Target, the Leptospira UPF0102 protein EHO61_08375: MNRSRENRAKGILGEEVVASFLIREGHTVLARNFRIRIGEADIIARKGEQLFFIEVKHWSSVGFSHPLEVFSAGKRRKMRAVAEAYLNRNVSLKGCSVSFCLAFLNEKRELNFYRNLF

Starting binder, a nanobody: QVQLQESGGGLVAAGGSLRLSCAASGNVSSILIMGWYRQAPGKERELVASIFLTGGTSYADSVKGRFTISRDNAKNTVYLAMASLKPEDTAVYYCAADALLRVTSPNFYKLGQDYWGQGTQVTVSS

A model of the two together, with the target as the first chain:
């Protein structure tokens, strides 16, 4: 398998791990790879009256040192737009609070889940 | 802790089929991933198939299209349906479970291959 196919396979497995983690922690996974023209969310989940918009990151050879490095001002704006679009399509959920999250799965199979980043 | 018990191995002619079962008991709520590995004589243990809590599955290229992993949540049992078996599928097949451990903070978890069955032999004759 060439490197490109291997990287896609690792990406798919990483999202499965994060989605499984969310389910075990009592979330309902509402959507995966929800996309609008200017942005996307890897996983959208609900637990009680909270909605979670989750960016999933995983590494094979490169890392980052701080979770806020993932979320530039532009990225934050795009993720808020994604959340607005999702809620406009799902009006029954507009009473929920919104949490923007990072799930980071590193090469050592360690999962860091950061909620309420912005 | 989690205990895993495999069954269903045996001798089968090439082109044949087998169904392996793996029953999990103990603290099964901690498991995120179950899967099958195999080890042929003189070779390293390799991942064959995985199934996630989502119901998502993954397969090694060498078995894709021939093997199917499935789960019966009511029985805490994972199955590997093996069809179109080849002599190169001959191996000891191990059930494995990956559990999530909370480390030192609420945001940090470790996922590993924490639990293994004893293995079941599959032999495919030519």
């Amino acid at each position: 398998m060439n490197r490109s196919r291997e990287n896609r396979a690792k990406g798919i497995l990483g999202e499965e791990v994060v989605a499984s983690f969310l389910i075990r922690e009592g979330h309902t996974v509402l959507a995966r790879n929800f996309r609008i023209r200017i942005g996307e969310a890897d996983i959208i989940a609900r637990k009680g009256e909270q909605l979670f918009f989750i960016e999933v990151k995983h590494w094979s050879s490169v890392g980052f040192s701080h979770p806020l490095e993932v979320f530039s001002a532009g990225k934050r704006r795009k993720m808020r737009a994604v959340a607005e679009a999702y809620l406009n399509r799902n009006v029954s959920l507009k009473g929920c609070s919104v949490s923007f999250c990072l799930a980071f799965l590193n090469e050592k199979r360690e999962l860091n889940f950061y909620r309420n980043l912005f | 802790q989690v205990q895993l018990q495999e069954s269903g191995g045996g001798l089968v002619a090439a082109g044949g089929s087998l169904r392996l079962s793996c029953a999990a008991s103990g603290n099964v709520s901690s498991i995120l991933i179950m899967g099958w590995y195999r080890q042929a004589p003189g070779k390293e243990r390799e991942l064959v198939a995985s199934i996630f809590l989502t119901g998502g599955t993954s397969y090694a290229d060498s078995v894709k299209g021939r093997f199917t992993i499935s789960r019966d949540n009511a029985k805490n049992t994972v199955y590997l349906a093996m069809a179109s078996l080849k002599p190169e599928d001959t191996a000891v097949y191990y059930c494995a479970a990956d559990a999530l451990l909370r480390v030192t903070s609420p945001n940090f978890y470790k996922l590993g291959q924490d639990y293994w069955g004893q293995g079941t032999q599959v032999t495919v004759s030519s």

The site spans a target helix, from Leu13 to Arg24, and a strand, from Arg109 to Tyr114. The binder's CDR1 and CDR2 loops meet the helix, while CDR3 reaches both helix and strand. Numbering runs sequentially along each chain, without an antibody scheme.

All structures and outcomes here are computed, so real binding may differ. Each round makes replacements in the parent, the best binder so far, and is judged against it.

## Round 1

Q: What does Ser29Met/Phe52Leu do?

A: It brings a large predicted loss, with no reliable placement of the binder. In the parent, Ser29 only grazes target Arg24, while Phe52 rests against target Leu13 and Glu16. Leucine may cover that patch less well than a ring.

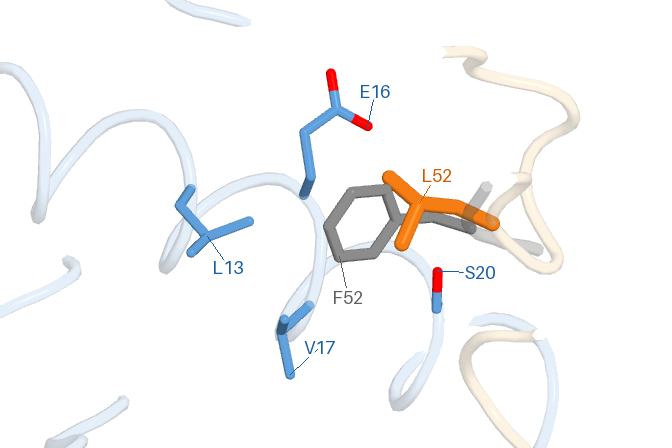
Phe52Leu near target Leu13 and Glu16, with the old side chain gray, the new one orange and target residues blue. Dashes in these pictures mark polar contacts in a single prediction; the discussion ignores those that don't recur across predictions.

## Round 2

Q: How does Ser30Glu/Ser58Asn fare?

A: Predicted affinity is essentially unchanged, and the parent stays. Glu30 keeps serine's backbone hydrogen bond to target Arg24 but forms no salt bridge. Binder position 58 has no lasting contact either way.

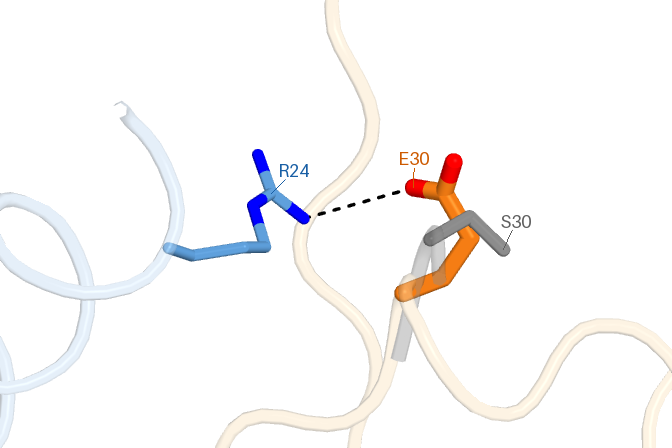
Ser30Glu beside target Arg24.

## Round 3

Q: What follows from Leu32Ser/Asn107His?

A: Predicted binding is far weaker, and the complex cannot be modelled with confidence. The parent's Leu32 lies against target Ser20, Phe21 and Arg24, and its Asn107 pairs backbones with target Phe113. Small, polar serine probably sacrifices packing, though histidine may share the blame.

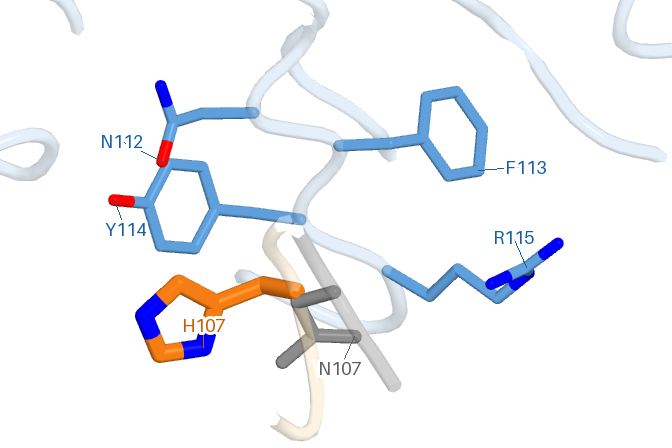
Asn107His near target Asn112, Phe113 and Tyr114.

## Round 4

Q: What about Phe52Tyr/Phe108Lys?

A: Predicted affinity rises, making this the new parent. Tyr52 keeps the ring against target Leu13 and Glu16 and adds a hydrogen bond to the Leu13 backbone. Binder Lys108 still touches target Asn112, and its positive charge now forms a salt bridge with target Glu110. Either addition could explain the gain.

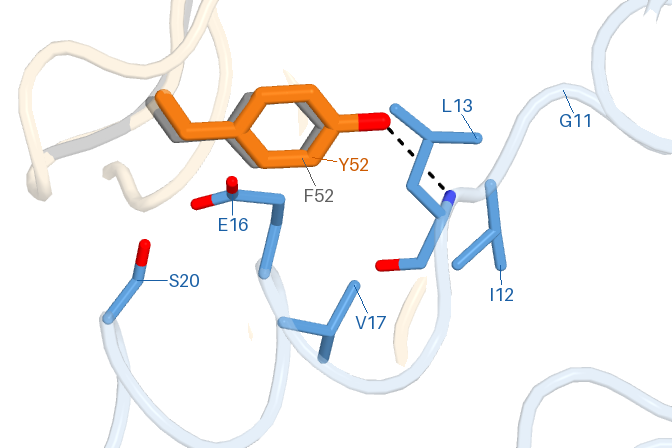
Phe52Tyr with target Leu13, Glu16 and Val17.

## Round 5

Q: Where does Tyr109Asn/Leu111Ser lead?

A: To a large predicted loss and no dependable binding arrangement. In the parent, these residues pair backbones with target Leu111 and Arg109, respectively. Their side chains also cover target Phe21, Ile12 and Val17, a hydrophobic surface that small polar groups probably suit poorly.

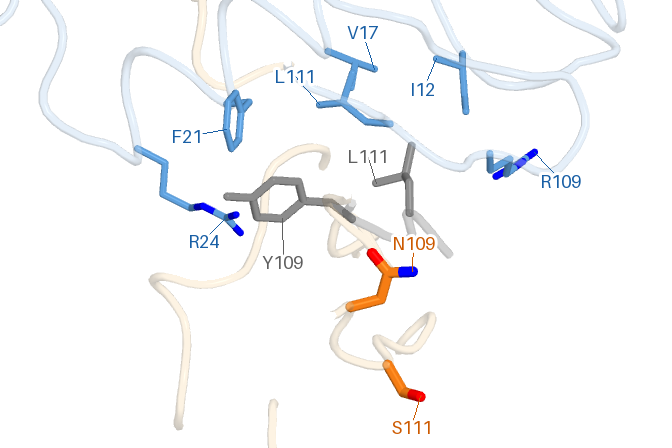
Tyr109Asn/Leu111Ser laid onto the parent's pose, near target Val17, Phe21, Arg109 and Leu111.

## Round 6

Q: How does Asn107Leu/Lys110His compare?

A: It is expected to hurt. Leu107 keeps the backbone pairing with target Phe113 but loses asparagine's contact with target Tyr114. His110 gains a hydrogen bond to the target's Lys108 backbone, where the binder's lysine only brushed past, but apparently this does not compensate.

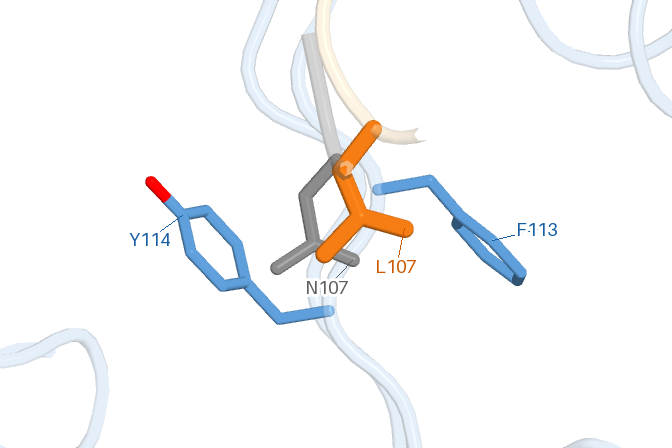
Asn107Leu beside target Phe113 and Tyr114.

## Round 7

Q: What comes of Asp98Gly/Tyr109Phe?

A: Predicted affinity falls. Gly98 gives up a faint contact with target Arg109, while Phe109 retains both the packing against target Phe21 and the backbone pairing with target Leu111. These contacts explain little, though glycine might loosen CDR3.

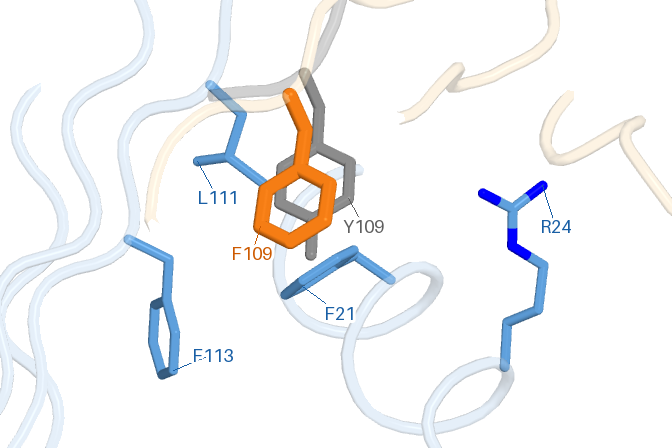
Tyr109Phe near target Phe21 and Leu111.

## Round 8

Q: What is the effect of Leu32Tyr/Gly56Ala?

A: Predicted binding is much weaker. Tyr32 meets target Val17 in place of Ser20, Phe21 and Arg24, and Ala56 presses against target Glu16. Binder Leu53 also loses its backbone hydrogen bond to target Ser20, suggesting that added bulk shifts the loops along the helix.

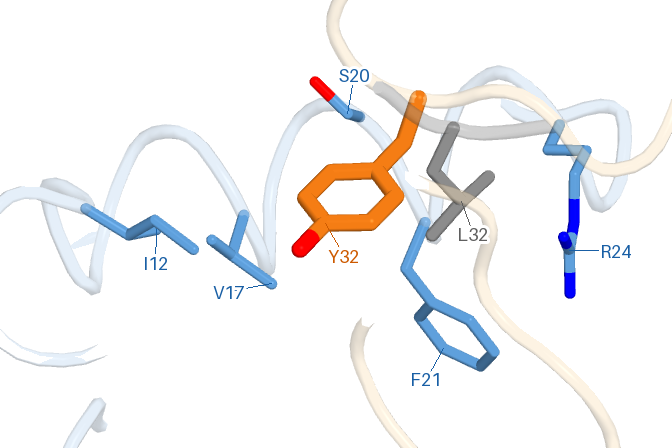
Leu32Tyr with target Val17, Ser20, Phe21 and Arg24.

## Round 9

Q: And Tyr52Val/Leu53Glu, side by side in CDR2?

A: Predicted affinity drops sharply, and the binder's placement becomes uncertain. Valine lacks the ring and hydroxyl that tyrosine presents to target Leu13. Glutamate puts a charge where leucine nestled against target Ser20, Ile23 and Arg24. Both could disrupt the fit.

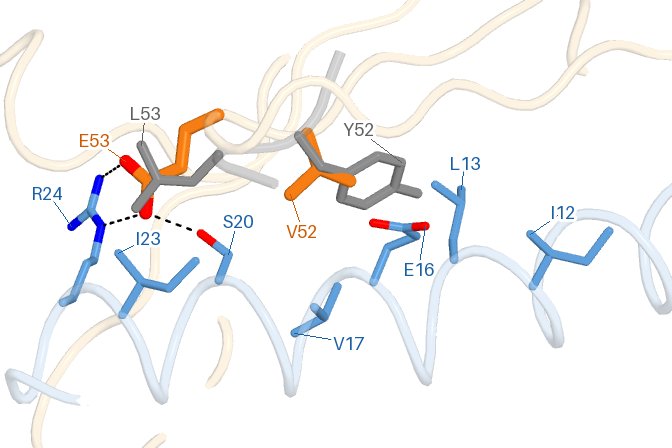
Tyr52Val/Leu53Glu near target Leu13, Glu16, Ser20, Ile23 and Arg24.

## Round 10

Q: What happens with Tyr52Arg/Asn107Ser?

A: The predicted loss is large, and no trustworthy complex emerges. Arginine could in principle pair with target Glu16, but it may not replace the ring's packing against target Leu13. Serine may be too short to reach target Tyr114.

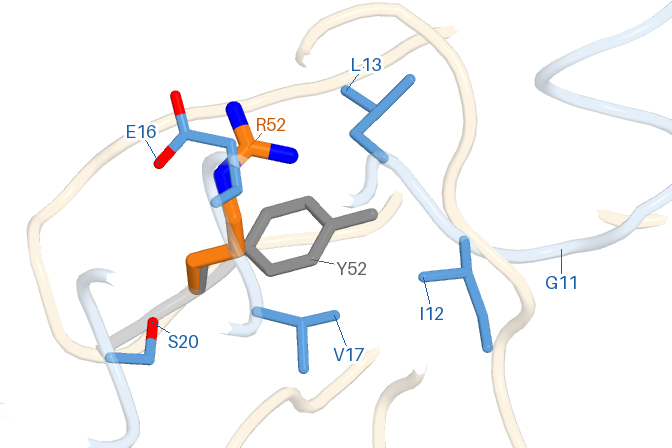
Tyr52Arg laid onto the parent's pose, near target Leu13 and Glu16.

## Round 11

Q: How does Leu53Trp/Asn107Ile turn out?

A: It is expected to hurt badly. Trp53 keeps leucine's contacts with target Ser20, Ile23 and Arg24, and binder Ile31 gains a backbone hydrogen bond to Arg24. Ile107, however, loses hold of target Phe113 and Tyr114, making it the likelier cause.

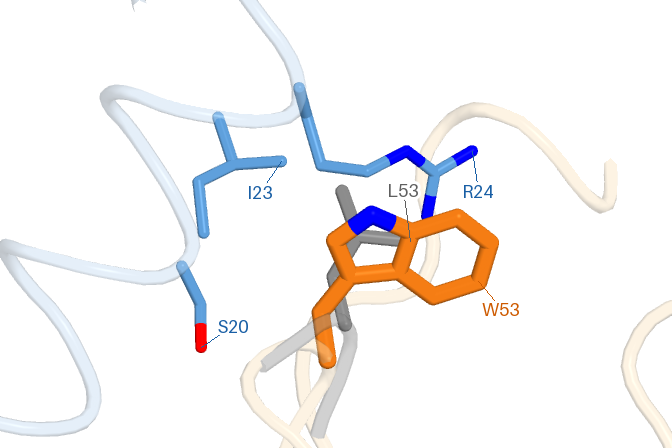
Leu53Trp against target Ser20, Ile23 and Arg24.

## Round 12

Q: What does Tyr52Met/Leu111Tyr bring?

A: A steep fall in predicted affinity, with no convincing docked structure. Methionine lacks tyrosine's ring and its hydroxyl for bonding to target Leu13. Tyr111 may be too bulky for the space beside target Ile12 and Val17 that the binder's leucine occupied.

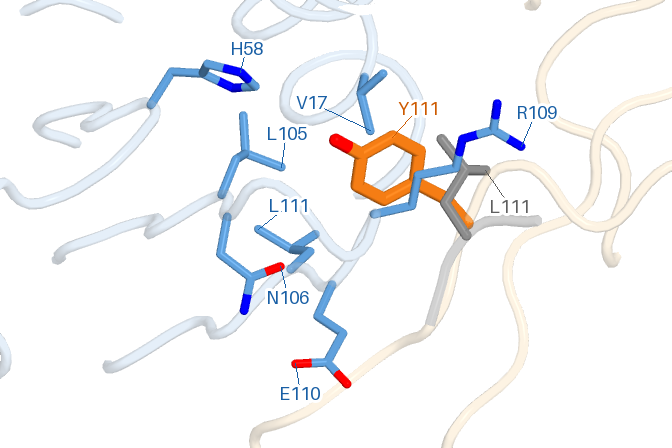
Leu111Tyr near target Val17, Arg109 and Leu111.

## Round 13

Q: What is the result of Ser30Asp/Thr54Ala?

A: Predicted binding is stronger, and both replacements carry forward. Asp30 forms a salt bridge with target Arg24, which this parent's serine scarcely reached. Ala54 gives up threonine's hydrogen bond to target Glu16 and contact with Ile23, but stays against Ala19 and Ser20.

New backbone hydrogen bonds run from Ala54 to target Ser20 and from binder Gly56 to target Glu16. The smaller side chain may let CDR2 sit closer, though the credit cannot be divided.

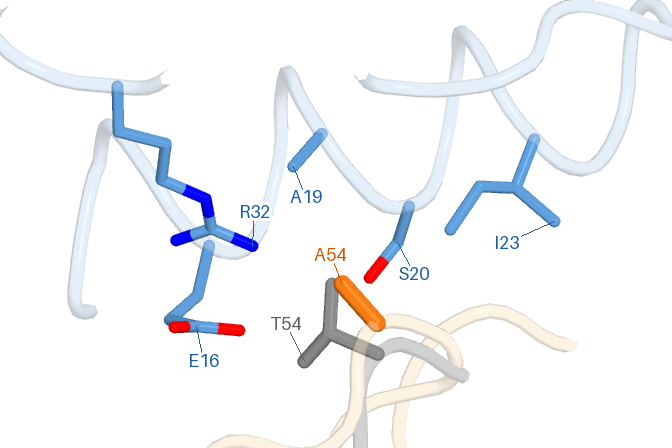
Thr54Ala with target Glu16, Ala19, Ser20 and Ile23.

## Round 14

Q: How about Tyr52Leu/Lys110Tyr?

A: Predicted affinity falls a long way. Leu52 still touches target Glu16 and Val17 but loses both the packing and the hydrogen bond at target Leu13. Tyr110 now leans on target Arg109, apparently too little to make up the difference.

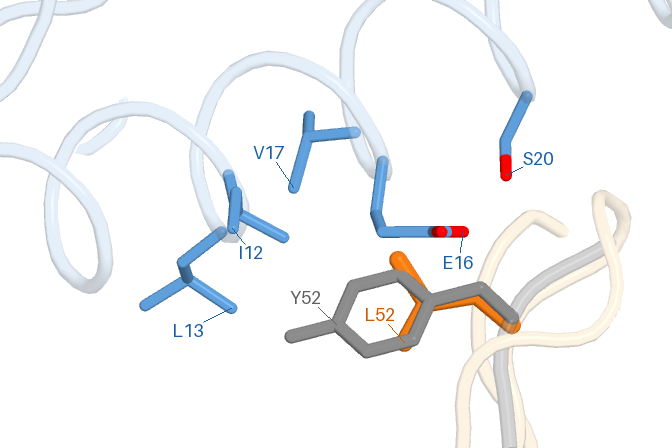
Tyr52Leu near target Leu13, Glu16 and Val17.

## Round 15

Q: What does Leu32Ile/Thr57Trp change?

A: It gives a predicted gain and becomes the parent. Ile32 sits against target Val17 and Ser20, leaving Phe21 and Arg24. Trp57 makes no stable contact, where threonine skimmed target Leu13.

Binder Asp30 and Leu100 gain backbone hydrogen bonds to target Arg24, and Leu100 reaches target Leu111. Meanwhile, binder Tyr52 loses its hydrogen bond to target Leu13, and binder Asp98 its salt bridge with target Arg109. The benefit may come from the loops resettling, with neither replacement isolated.

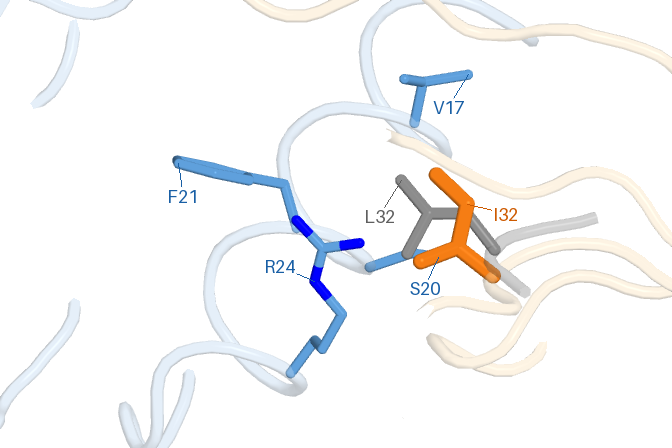
Leu32Ile with target Val17, Ser20, Phe21 and Arg24.

## Round 16

Q: What results from Ser58Asn/Leu100Phe?

A: Predicted binding is weaker, so the parent stands. Asn58 remains peripheral. Phe100 adds contact with target Val17, but it and binder Asp30 lose their backbone hydrogen bonds to target Arg24. Binder Lys110 loses its bond to target Lys108 too.

Binder Tyr52 gains hydrogen bonds to target Gly11 and Leu13, and Asp98 regains its salt bridge, seemingly without offsetting this. Ser58Asn was part of a neutral pair earlier, so the larger ring is the stronger suspect.

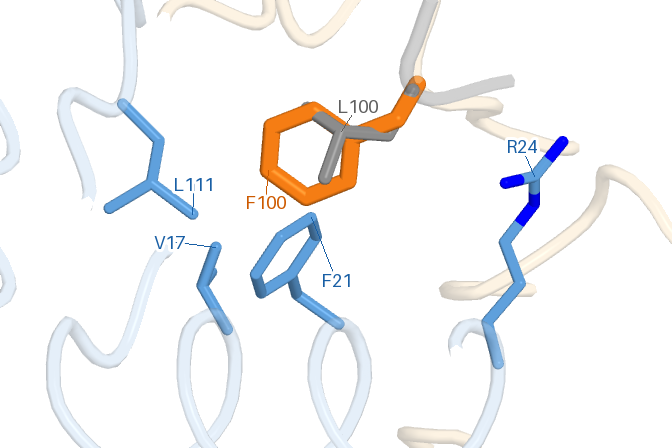
Leu100Phe near target Val17, Phe21, Arg24 and Leu111.

## The resulting design

The best design comes from round 15 and carries Ser30Asp/Leu32Ile/Phe52Tyr/Thr54Ala/Thr57Trp/Phe108Lys. Its interface is modelled with confidence, and its predicted binding is far stronger than the starting binder's.

Final sequence: QVQLQESGGGLVAAGGSLRLSCAASGNVSDIIIMGWYRQAPGKERELVASIYLAGGWSYADSVKGRFTISRDNAKNTVYLAMASLKPEDTAVYYCAADALLRVTSPNKYKLGQDYWGQGTQVTVSS

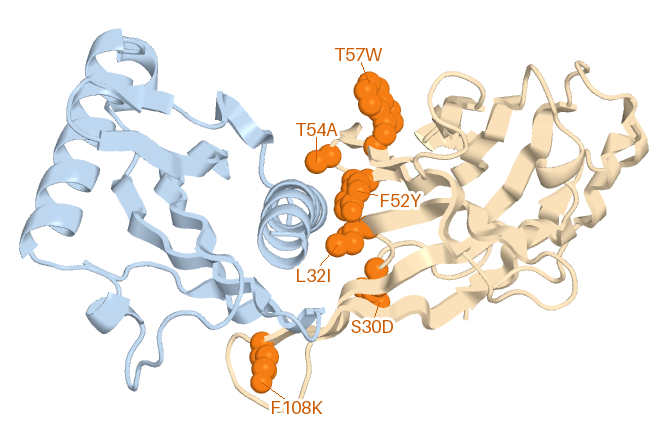
The whole final complex, with the target pale blue, the binder pale orange and side chains that differ from the start as orange spheres.

## What this target wants

Because replacements came in pairs, preferences at single positions are inferences. Along the target helix, the predictions favor an aromatic ring at binder position 52, preferably tyrosine, against Leu13, Glu16 and Val17. They also favor medium-sized hydrophobic side chains in the binder's Ile32, Leu53 and Leu100, and small ones in Ala54 and Gly56, whose backbones bond to the helix. Binder Asp30 supplies a negative partner for target Arg24.

Along the target strand, they favor keeping CDR3's backbone pairing through binder Asn107, Tyr109 and Leu111, with the latter two covering target Phe21 and Val17. Binder Lys108 supplies a positive partner for target Glu110.

The predictions argue against nonaromatic residues at binder position 52, replacing Asn107, small polar side chains at 32, 109 or 111, and larger aromatic ones at 32, 100 or 111.